The target is a glyoxalase/fosfomycin resistance/dioxygenase domain-containing protein: MKLHHTAICVDEIQSAVDWYKNLLAFDVEYQDETWALLSFENTRVALVLPSQHPPHLAFEHEGASTFGEMRTHRDGKESIYVRDPFGNAIELLKPTDERERG

The starting antibody Fv, with its heavy chain (HC) and light chain (LC) each numbered sequentially: VH: EVQLVQSGAEVKKPGSSVKVSCKASGYTFTDYAMSWVRQAPGQGLEWMGEILLYYGLSYYAQKFQGRVTITADESTSTAYMELSSLRSEDTAVYYCARVGELSTTLAYWGQGTLVTVSS VL: NFMLTQPHSVSESPGKTVTISCTRSSGDIRVFSVQWYQQRPGSAPTTVIYRGDKRPSGVPDRFSGSIDSSSNSASLTISGLKTEDEADYYCQSFDMILMSHVFGGGTKLTVL

Backbone model:
Amino acid sequence: MKLHHTAICVDEIQSAVDWYKNLLAFDVEYQDETWALLSFENTRVALVLPSQHPPHLAFEHEGASTFGEMRTHRDGKESIYVRDPFGNAIELLKPTDERERG
Amino acid sequence: EVQLVQSGAEVKKPGSSVKVSCKASGYTFTDYAMSWVRQAPGQGLEWMGEILLYYGLSYYAQKFQGRVTITADESTSTAYMELSSLRSEDTAVYYCARVGELSTTLAYWGQGTLVTVSS
Amino acid sequence: NFMLTQPHSVSESPGKTVTISCTRSSGDIRVFSVQWYQQRPGSAPTTVIYRGDKRPSGVPDRFSGSIDSSSNSASLTISGLKTEDEADYYCQSFDMILMSHVFGGGTKLTVL
């Protein structure tokens, strides 16, 4: 099972990407005005707006669709969100396909 | 056109509960969070809590934790705020407000619901 | 967690310029968006500035927003004051830790 990304909330996407580029080395896998996906050697970090998404962990899960109705993101990925018993948000993604890899 | 239409004014006794509704139209209901904000007579705006409809997660201001419950019904595109154990200081206008797409702005507001708590 | 502090009231004559301040108690104000709302008596608030300096469609360009990092404050500036600008004004930011909206105490603008 693959940890796809961790997500943190930021106030403004481009400013956050610029800030992290001064601190870290990564590729921008996806970016629009509402979120970004930063690619590192071993994982990804999503930057999200708190009006739409909480901080969360995302996993590739073969059985993701068994937890309810899948939702399609702006980048074309399908996922569902669940909560752990402690209130943390967890995203379950369909396993990576050719389009999602690149 | 985004519209938020709230239920009518209510008069309540101390110790009771109130449930205010906010019917949304003009957008995909689950795509945006919905906040609840109140304003006592002559006072400022006070944030009570918010539901992230995409997740079914609610967040509450510490002051209201344990007394407020924010829910939604996706089938009717309606958000609800229930405040229990009412006191006279809960007399206020209660607003629902939808967040903006690109910011943490409360971009669209309902007309407000006056809740009066009196013995 | 932080507070936003506004003056209780400000006043100025028609045609003049007024500035309303919003001071953030902790965290760098440059990093966090500040929103401004206008509320006329008996009405719901409406947004006049978002993300520190941006105007929604339909808001006159005599409304402007700015940030002062030295005082850790945001400002709403209204030039060419009109009697219709008489209202309460609130600043607001989001707390990323508590996932909550924080309002300033509000400022009553009187146009004399």

All structures and binding effects described here are computed predictions, and none has been measured.

## Round 1

Problem: What does HC Asp31→Ser/Tyr54→Phe/Thr104→Leu do to the starting design?

Solution: Predicted binding is improved, and this becomes the running best. HC Tyr54 lies against target Tyr81, whereas Phe, lacking the hydroxyl, settles against target Arg71 and His73, with a backbone hydrogen bond to Arg71. HC Leu104 keeps threonine's contact with target Pro50 and also reaches Asp11. HC Ser31 gives up a faint contact with target Gln52.

Nearby, target Ser51 trades a hydrogen bond with HC Ala33 for one with HC Glu50. Better nonpolar packing may explain the gain, but no single change can be credited.

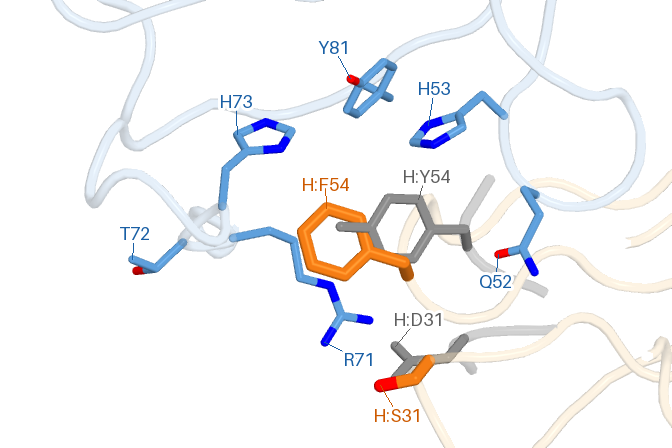
HC Tyr54→Phe/Asp31→Ser, with old side chains in gray, new ones in orange and target residues, including Gln52, Arg71, His73 and Tyr81, in blue. Here and below, any dashes link polar atoms that lie close in one sampled model; the description keeps to bonds found in a majority of the models.

## Round 2

Problem: How does HC Leu52→His/Leu104→Lys with LC Met99→Val compare with the running best?

Solution: It comes out far behind in the prediction and is dropped. Beforehand, HC Leu52 rests on target Ser51, His53 and Pro54, HC Leu104 on target Asp11 and Pro50, and LC Met99 on target Pro50 and Pro55. The variant cannot be placed reliably, so its contacts are unknown. Polar or shorter side chains plausibly cover this proline-rich loop poorly.

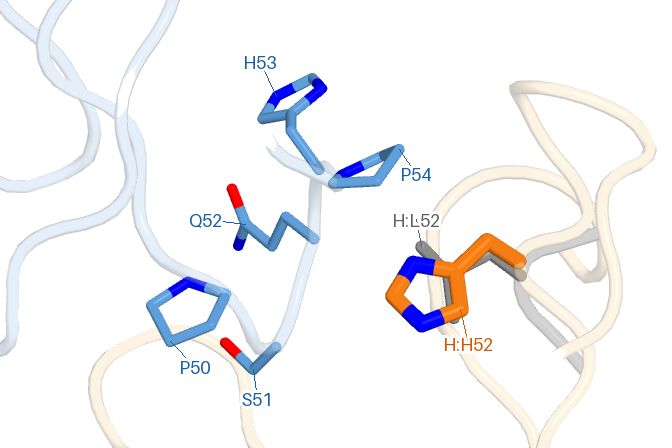
HC Leu52→His beside the target stretch from Pro50 to Pro54.

## Round 3

Problem: What follows from HC Ser31→Asp/Glu101→Lys with LC Met96→Lys?

Solution: The modelled interaction gets stronger, and all three changes are kept. The restored HC Asp31 makes a backbone hydrogen bond to target Gln52. HC Glu101 had such a bond to Gln52; Lys bonds to target Ser51 instead and lies along Thr34 and Gln52. LC Lys96 retains target Cys9 but loses methionine's contacts with Val10, Asp11 and Pro50.

HC Lys101 sits near the like charge of target Arg74, so any benefit from it probably comes from the packing of its long side chain. Its share is not isolated.

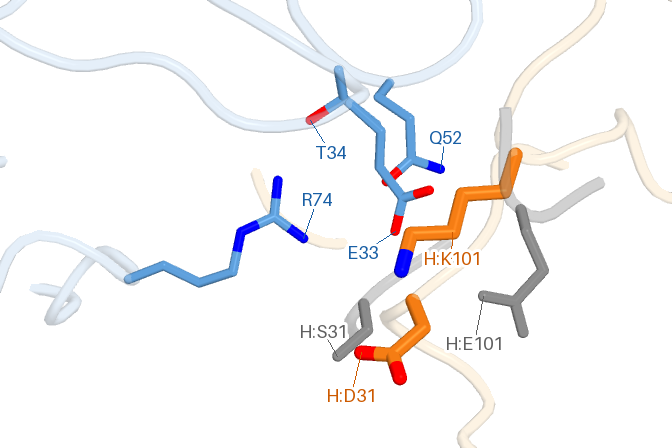
HC Glu101→Lys/Ser31→Asp with target Glu33, Thr34, Gln52 and Arg74.

## Round 4

Problem: Does HC Leu53→Ile, in CDR-H2, make a difference?

Solution: It comes out ahead in the prediction and becomes the running best. Both isomers only graze target Arg71, so the contacts do not explain the gain. Branching nearer the backbone might help set the shape of the loop.

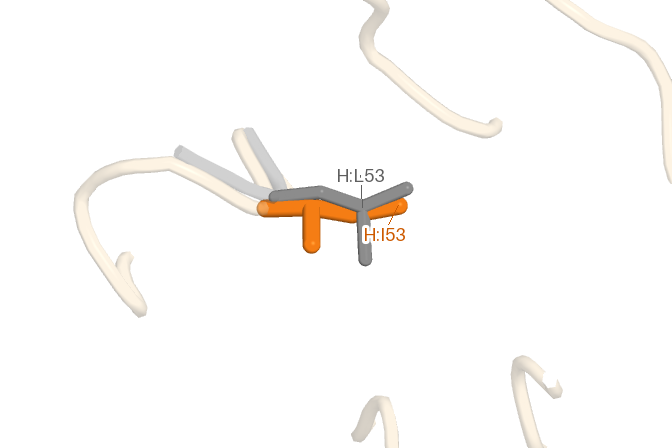
HC Leu53→Ile, with no target residue near enough to draw.

## Round 5

Problem: How does HC Tyr32→Phe/Ile53→Phe/Tyr59→Asn fare?

Solution: Predicted binding is greatly reduced, so the running best stays. HC Tyr59 leans on target Arg83, which the shorter Asn hardly reaches. HC Phe53 still only skims target Arg71, while HC Phe32 fits more closely against target Gln52. The backbone hydrogen bonds from HC Asp31 and Lys101 disappear. Losing the ring beside the arginine or adding bulk at HC position 53 could each contribute.

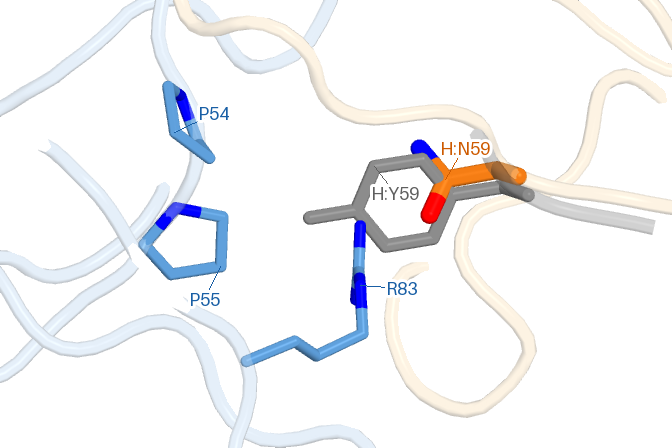
HC Tyr59→Asn with target Pro54, Pro55 and Arg83.

## Round 6

Problem: What is the effect of HC Ala33→Asp/Tyr55→Gly/Ser103→Tyr?

Solution: The modelled interaction gets much weaker, and the changes are discarded. In the running best, HC Tyr55 hydrogen-bonds to target His53 and nestles among Pro54, His73 and Tyr81, while HC Ala33 and Ser103 lightly touch target Ser51. The variant yields no dependable structure of the complex. Glycine removes the ring, and the other changes may force charge and bulk into a tight space.

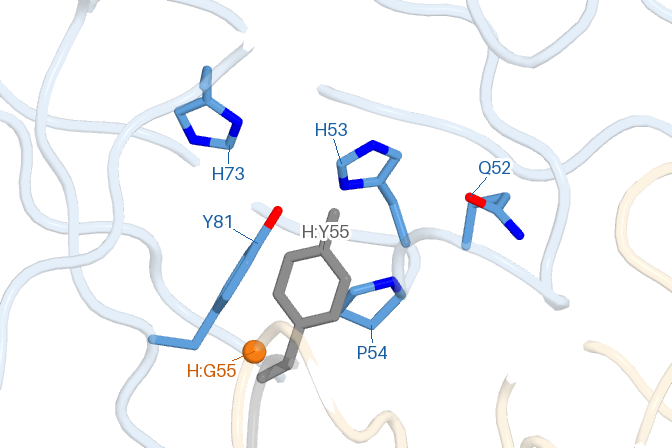
HC Tyr55→Gly with target His53, Pro54, His73 and Tyr81.

## Round 7

Problem: Where does HC Ile53→Leu/Lys101→Glu/Leu104→Val leave the design?

Solution: It falls far behind in the prediction and is not kept. HC Glu101 only brushes target Thr34, Leu49 and Gln52, without lysine's backbone bond to Ser51. HC Val104 holds target Pro50 but loses Ser51. HC Leu53 remains at the edge of target Arg71 and undoes the favorable change of round 4. That reversal and looser CDR-H3 packing probably outweigh a new salt bridge between LC Lys96 and target Asp11.

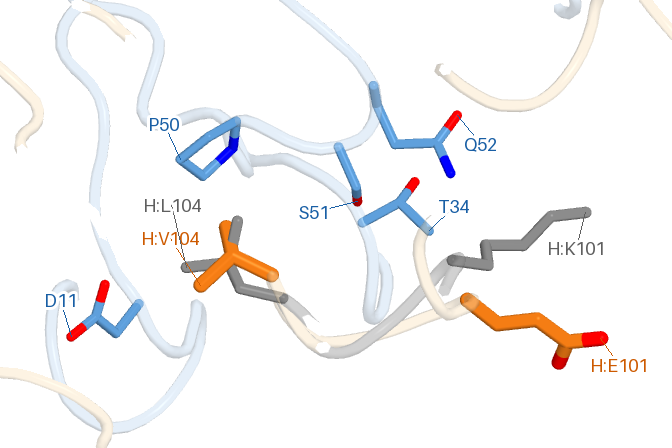
HC Lys101→Glu/Leu104→Val with target Thr34, Pro50, Ser51 and Gln52.

## Round 8

Problem: What happens with HC Lys101→Pro/Leu104→Val and LC Phe94→Tyr?

Solution: Predicted binding is sharply reduced, and the running best stands. HC Pro101 scarcely meets target Thr34 and Gln52 and lacks the bond to Ser51. HC Val104 again loses target Ser51, while either ring at LC position 94 covers target Pro50. This suggests that the cost lies in CDR-H3, and new LC salt bridges to target Asp11 and Glu12 do not make up for it.

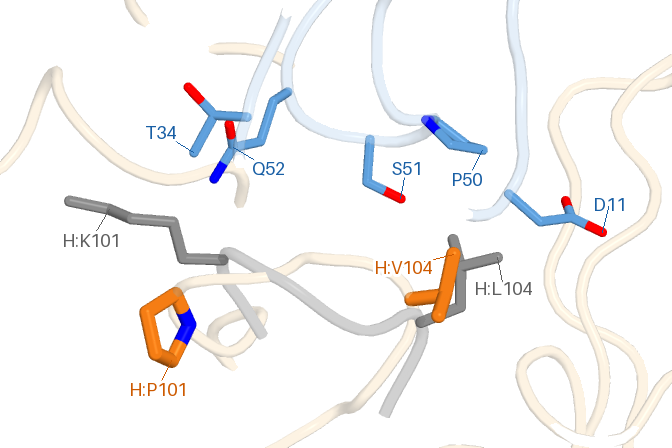
HC Lys101→Pro/Leu104→Val with target Thr34, Pro50, Ser51 and Gln52.

## Round 9

Problem: How does the design respond to LC Phe32→Met, in CDR-L1?

Solution: Predicted binding is essentially unchanged, and Phe stays. The ring touches target Val10, Asp11 and Pro50, whereas Met touches only Asp11. The extra contacts apparently add little.

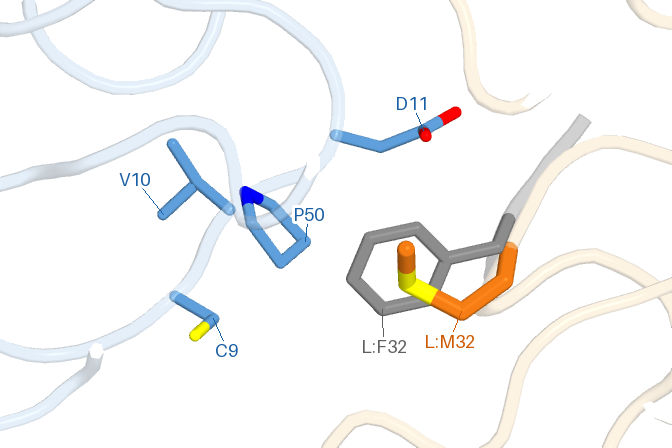
LC Phe32→Met with target Cys9, Val10, Asp11 and Pro50.

## Round 10

Problem: What does HC Thr105→Asn, in CDR-H3, do?

Solution: It comes out about level in the prediction and is not adopted. Neither side chain engages the target steadily. A hydrogen bond appears between LC Ser33 and target Asp11, with no evident benefit.

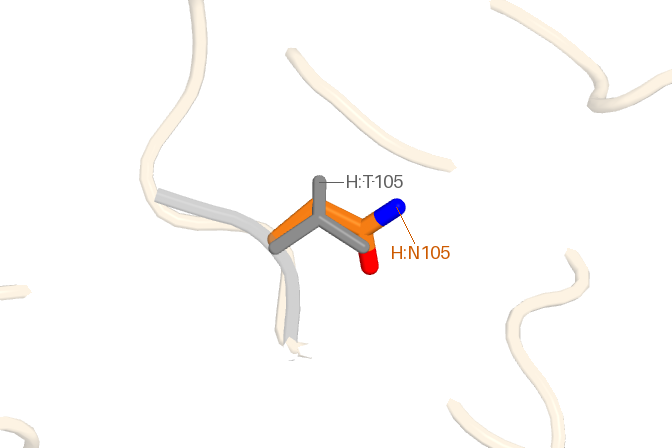
HC Thr105→Asn, with no target residue within drawing range.

## Round 11

Problem: Does LC Asp28→Ser, in CDR-L1, shift the prediction?

Solution: The modelled interaction is about as strong as before, so Asp remains. Neither residue has a lasting target contact, which probably explains why removing the charge matters so little.

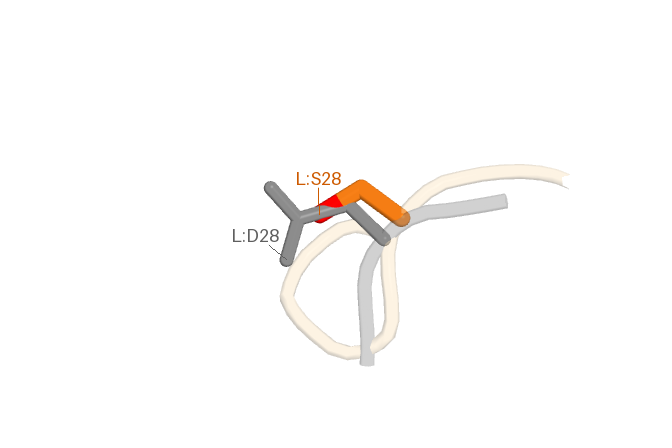
LC Asp28→Ser, with no target residue close enough to show.

## Round 12

Problem: What is the result of HC Tyr55→Ala?

Solution: The modelled interaction gets weaker, and Tyr is retained. Ala still touches target Tyr81 but loses the hydrogen bond to His53 and the packing against His53, Pro54 and His73. HC Tyr59 and LC Met99 pick up target Pro54, though HC Leu57 lets go of it. A lone methyl group may be too little for this site.

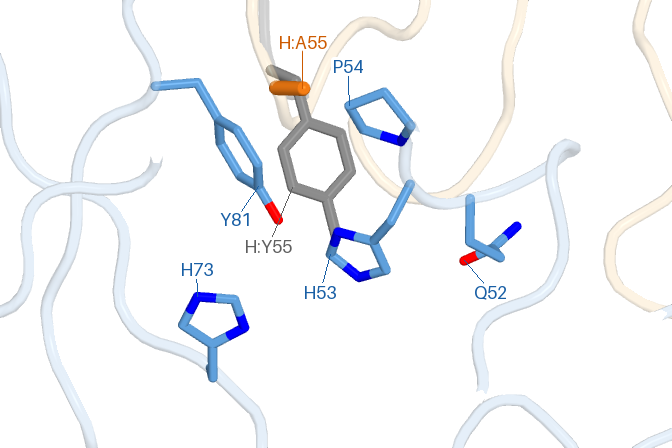
HC Tyr55→Ala with target His53, Pro54, His73 and Tyr81.

## Round 13

Problem: How does HC Phe54→Arg/Leu57→Ile with LC Phe94→Ile perform?

Solution: Predicted binding is much reduced, and the set is dropped. HC Arg54 keeps the backbone bond to target Arg71 but loses the ring's packing on Arg71 and His73, and it brings positive charge near Arg74. HC Ile57 keeps target Tyr81 and exchanges Pro54 for Arg83. LC Ile94 nearly loses target Pro50. Lost aromatic packing and charge repulsion are likely causes, though they cannot be separated.

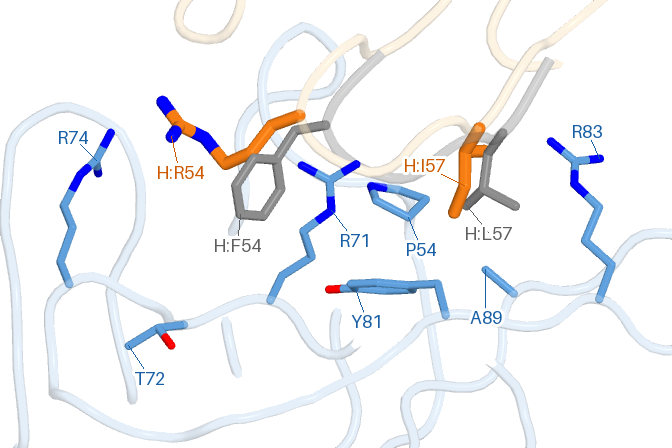
HC Leu57→Ile/Phe54→Arg with target Pro54, Arg71, Arg74, Tyr81 and Arg83.

## Round 14

Problem: What comes of LC Arg51→Asn, in CDR-L2?

Solution: Predicted binding holds roughly steady, and the running best stays. Arg forms a salt bridge with target Asp11, while Asn makes no stable contact. The bridge seems dispensable, perhaps because water competes well for both charges.

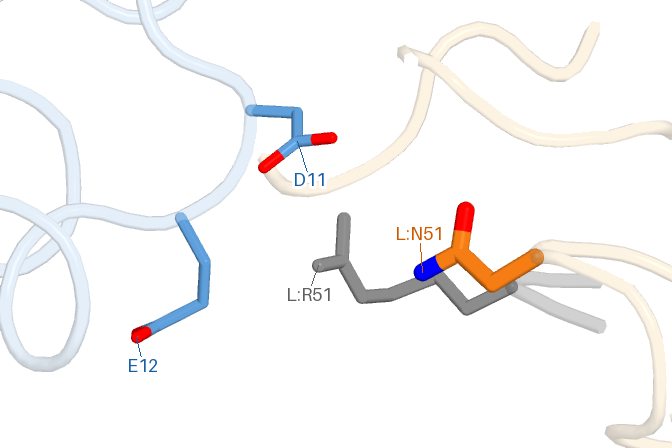
LC Arg51→Asn with target Asp11 and Glu12.

## Round 15

Problem: How does HC Leu104→Val with LC Phe32→His/Ser33→Pro compare?

Solution: It comes out behind in the prediction and is set aside. Here HC Val104 keeps both target Pro50 and Ser51. LC His32 loses the contacts with target Val10, Asp11 and Pro50, while LC Pro33 presses closer to target Asp11 than Ser does. Elsewhere, HC Leu52 and Tyr55 slip off target Pro54. The loss may reflect this wider rearrangement and cannot be assigned to one change.

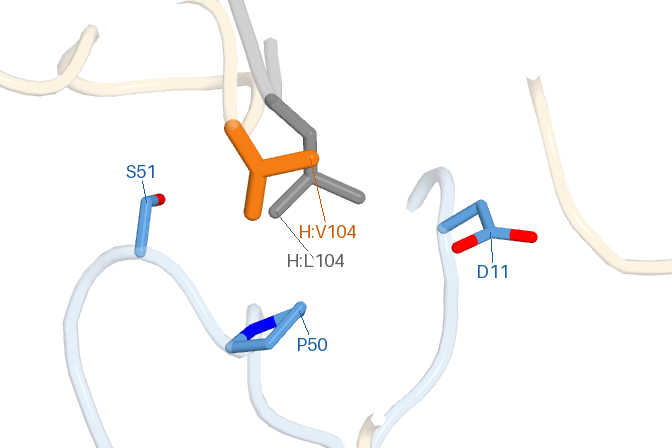
HC Leu104→Val with target Asp11, Pro50 and Ser51.

## Round 16

Problem: What is the result of HC Tyr55→Thr?

Solution: Predicted binding is about unchanged, and Tyr stays. Like Ala, Thr touches only target Tyr81, giving up His53, Pro54 and His73, so neither the ring nor its hydrogen bond appears essential. The contacts do not explain why Thr is tolerated when Ala is not, though its branched side chain might support the loop better.

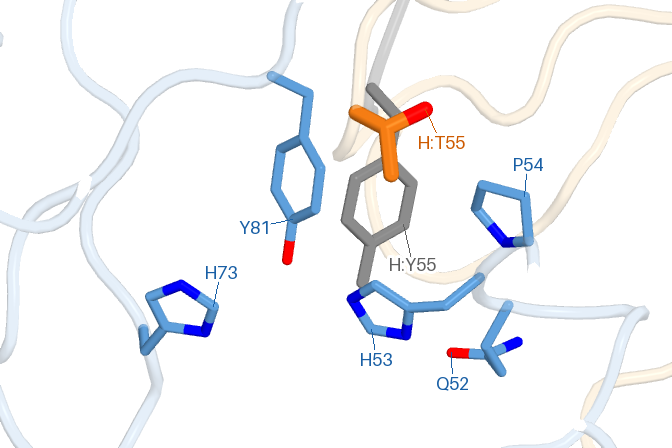
HC Tyr55→Thr with target His53, Pro54, His73 and Tyr81.

## What the predictions favor

The best design is that of round 4, far ahead of the start in predicted binding. It carries HC Leu53→Ile/Tyr54→Phe/Glu101→Lys/Thr104→Leu and LC Met96→Lys, and its interface is modelled with confidence.

Its sequence: VH: EVQLVQSGAEVKKPGSSVKVSCKASGYTFTDYAMSWVRQAPGQGLEWMGEILIFYGLSYYAQKFQGRVTITADESTSTAYMELSSLRSEDTAVYYCARVGKLSLTLAYWGQGTLVTVSS VL: NFMLTQPHSVSESPGKTVTISCTRSSGDIRVFSVQWYQQRPGSAPTTVIYRGDKRPSGVPDRFSGSIDSSSNSASLTISGLKTEDEADYYCQSFDKILMSHVFGGGTKLTVL

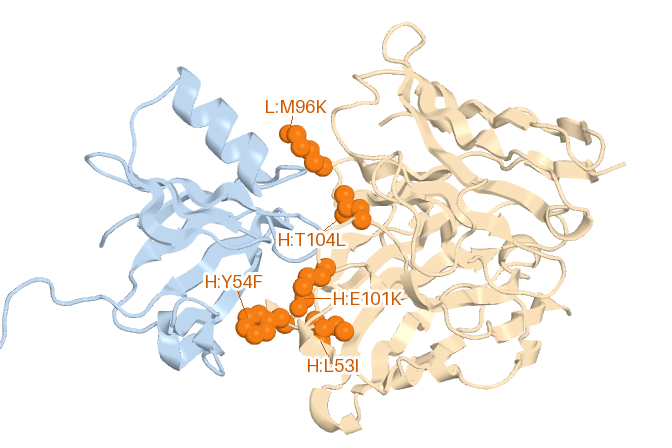
The whole final complex, with the target pale blue, the binder pale orange and the side chains that differ from the start as orange spheres.

The predictions favor nonpolar cover for the target loop from Pro50 to Pro55. HC Leu52 and Leu57 meet target Pro54, while HC Leu104, LC Phe94 and LC Met99 gather around target Pro50. On the flanks, the favored design has aromatic rings against arginines, with HC Phe54 on target Arg71 and HC Tyr59 on target Arg83, and the long HC Lys101 along target Thr34 and Gln52. These preferences are inferred from grouped changes. Only Ile over Leu at HC position 53 is an isolated gain. HC position 55 accepts Tyr or Thr but fares worse with Ala.

The predictions disfavor combinations that put polar or shorter residues over the target's prolines, Glu or Pro at HC position 101, Val at HC position 104, or non-aromatic residues at HC positions 54 and 59. Salt bridges to target Asp11 and Glu12 seem to count for little, and LC positions 28, 32 and 51 and HC position 105 each tolerate the substitution tried there alone.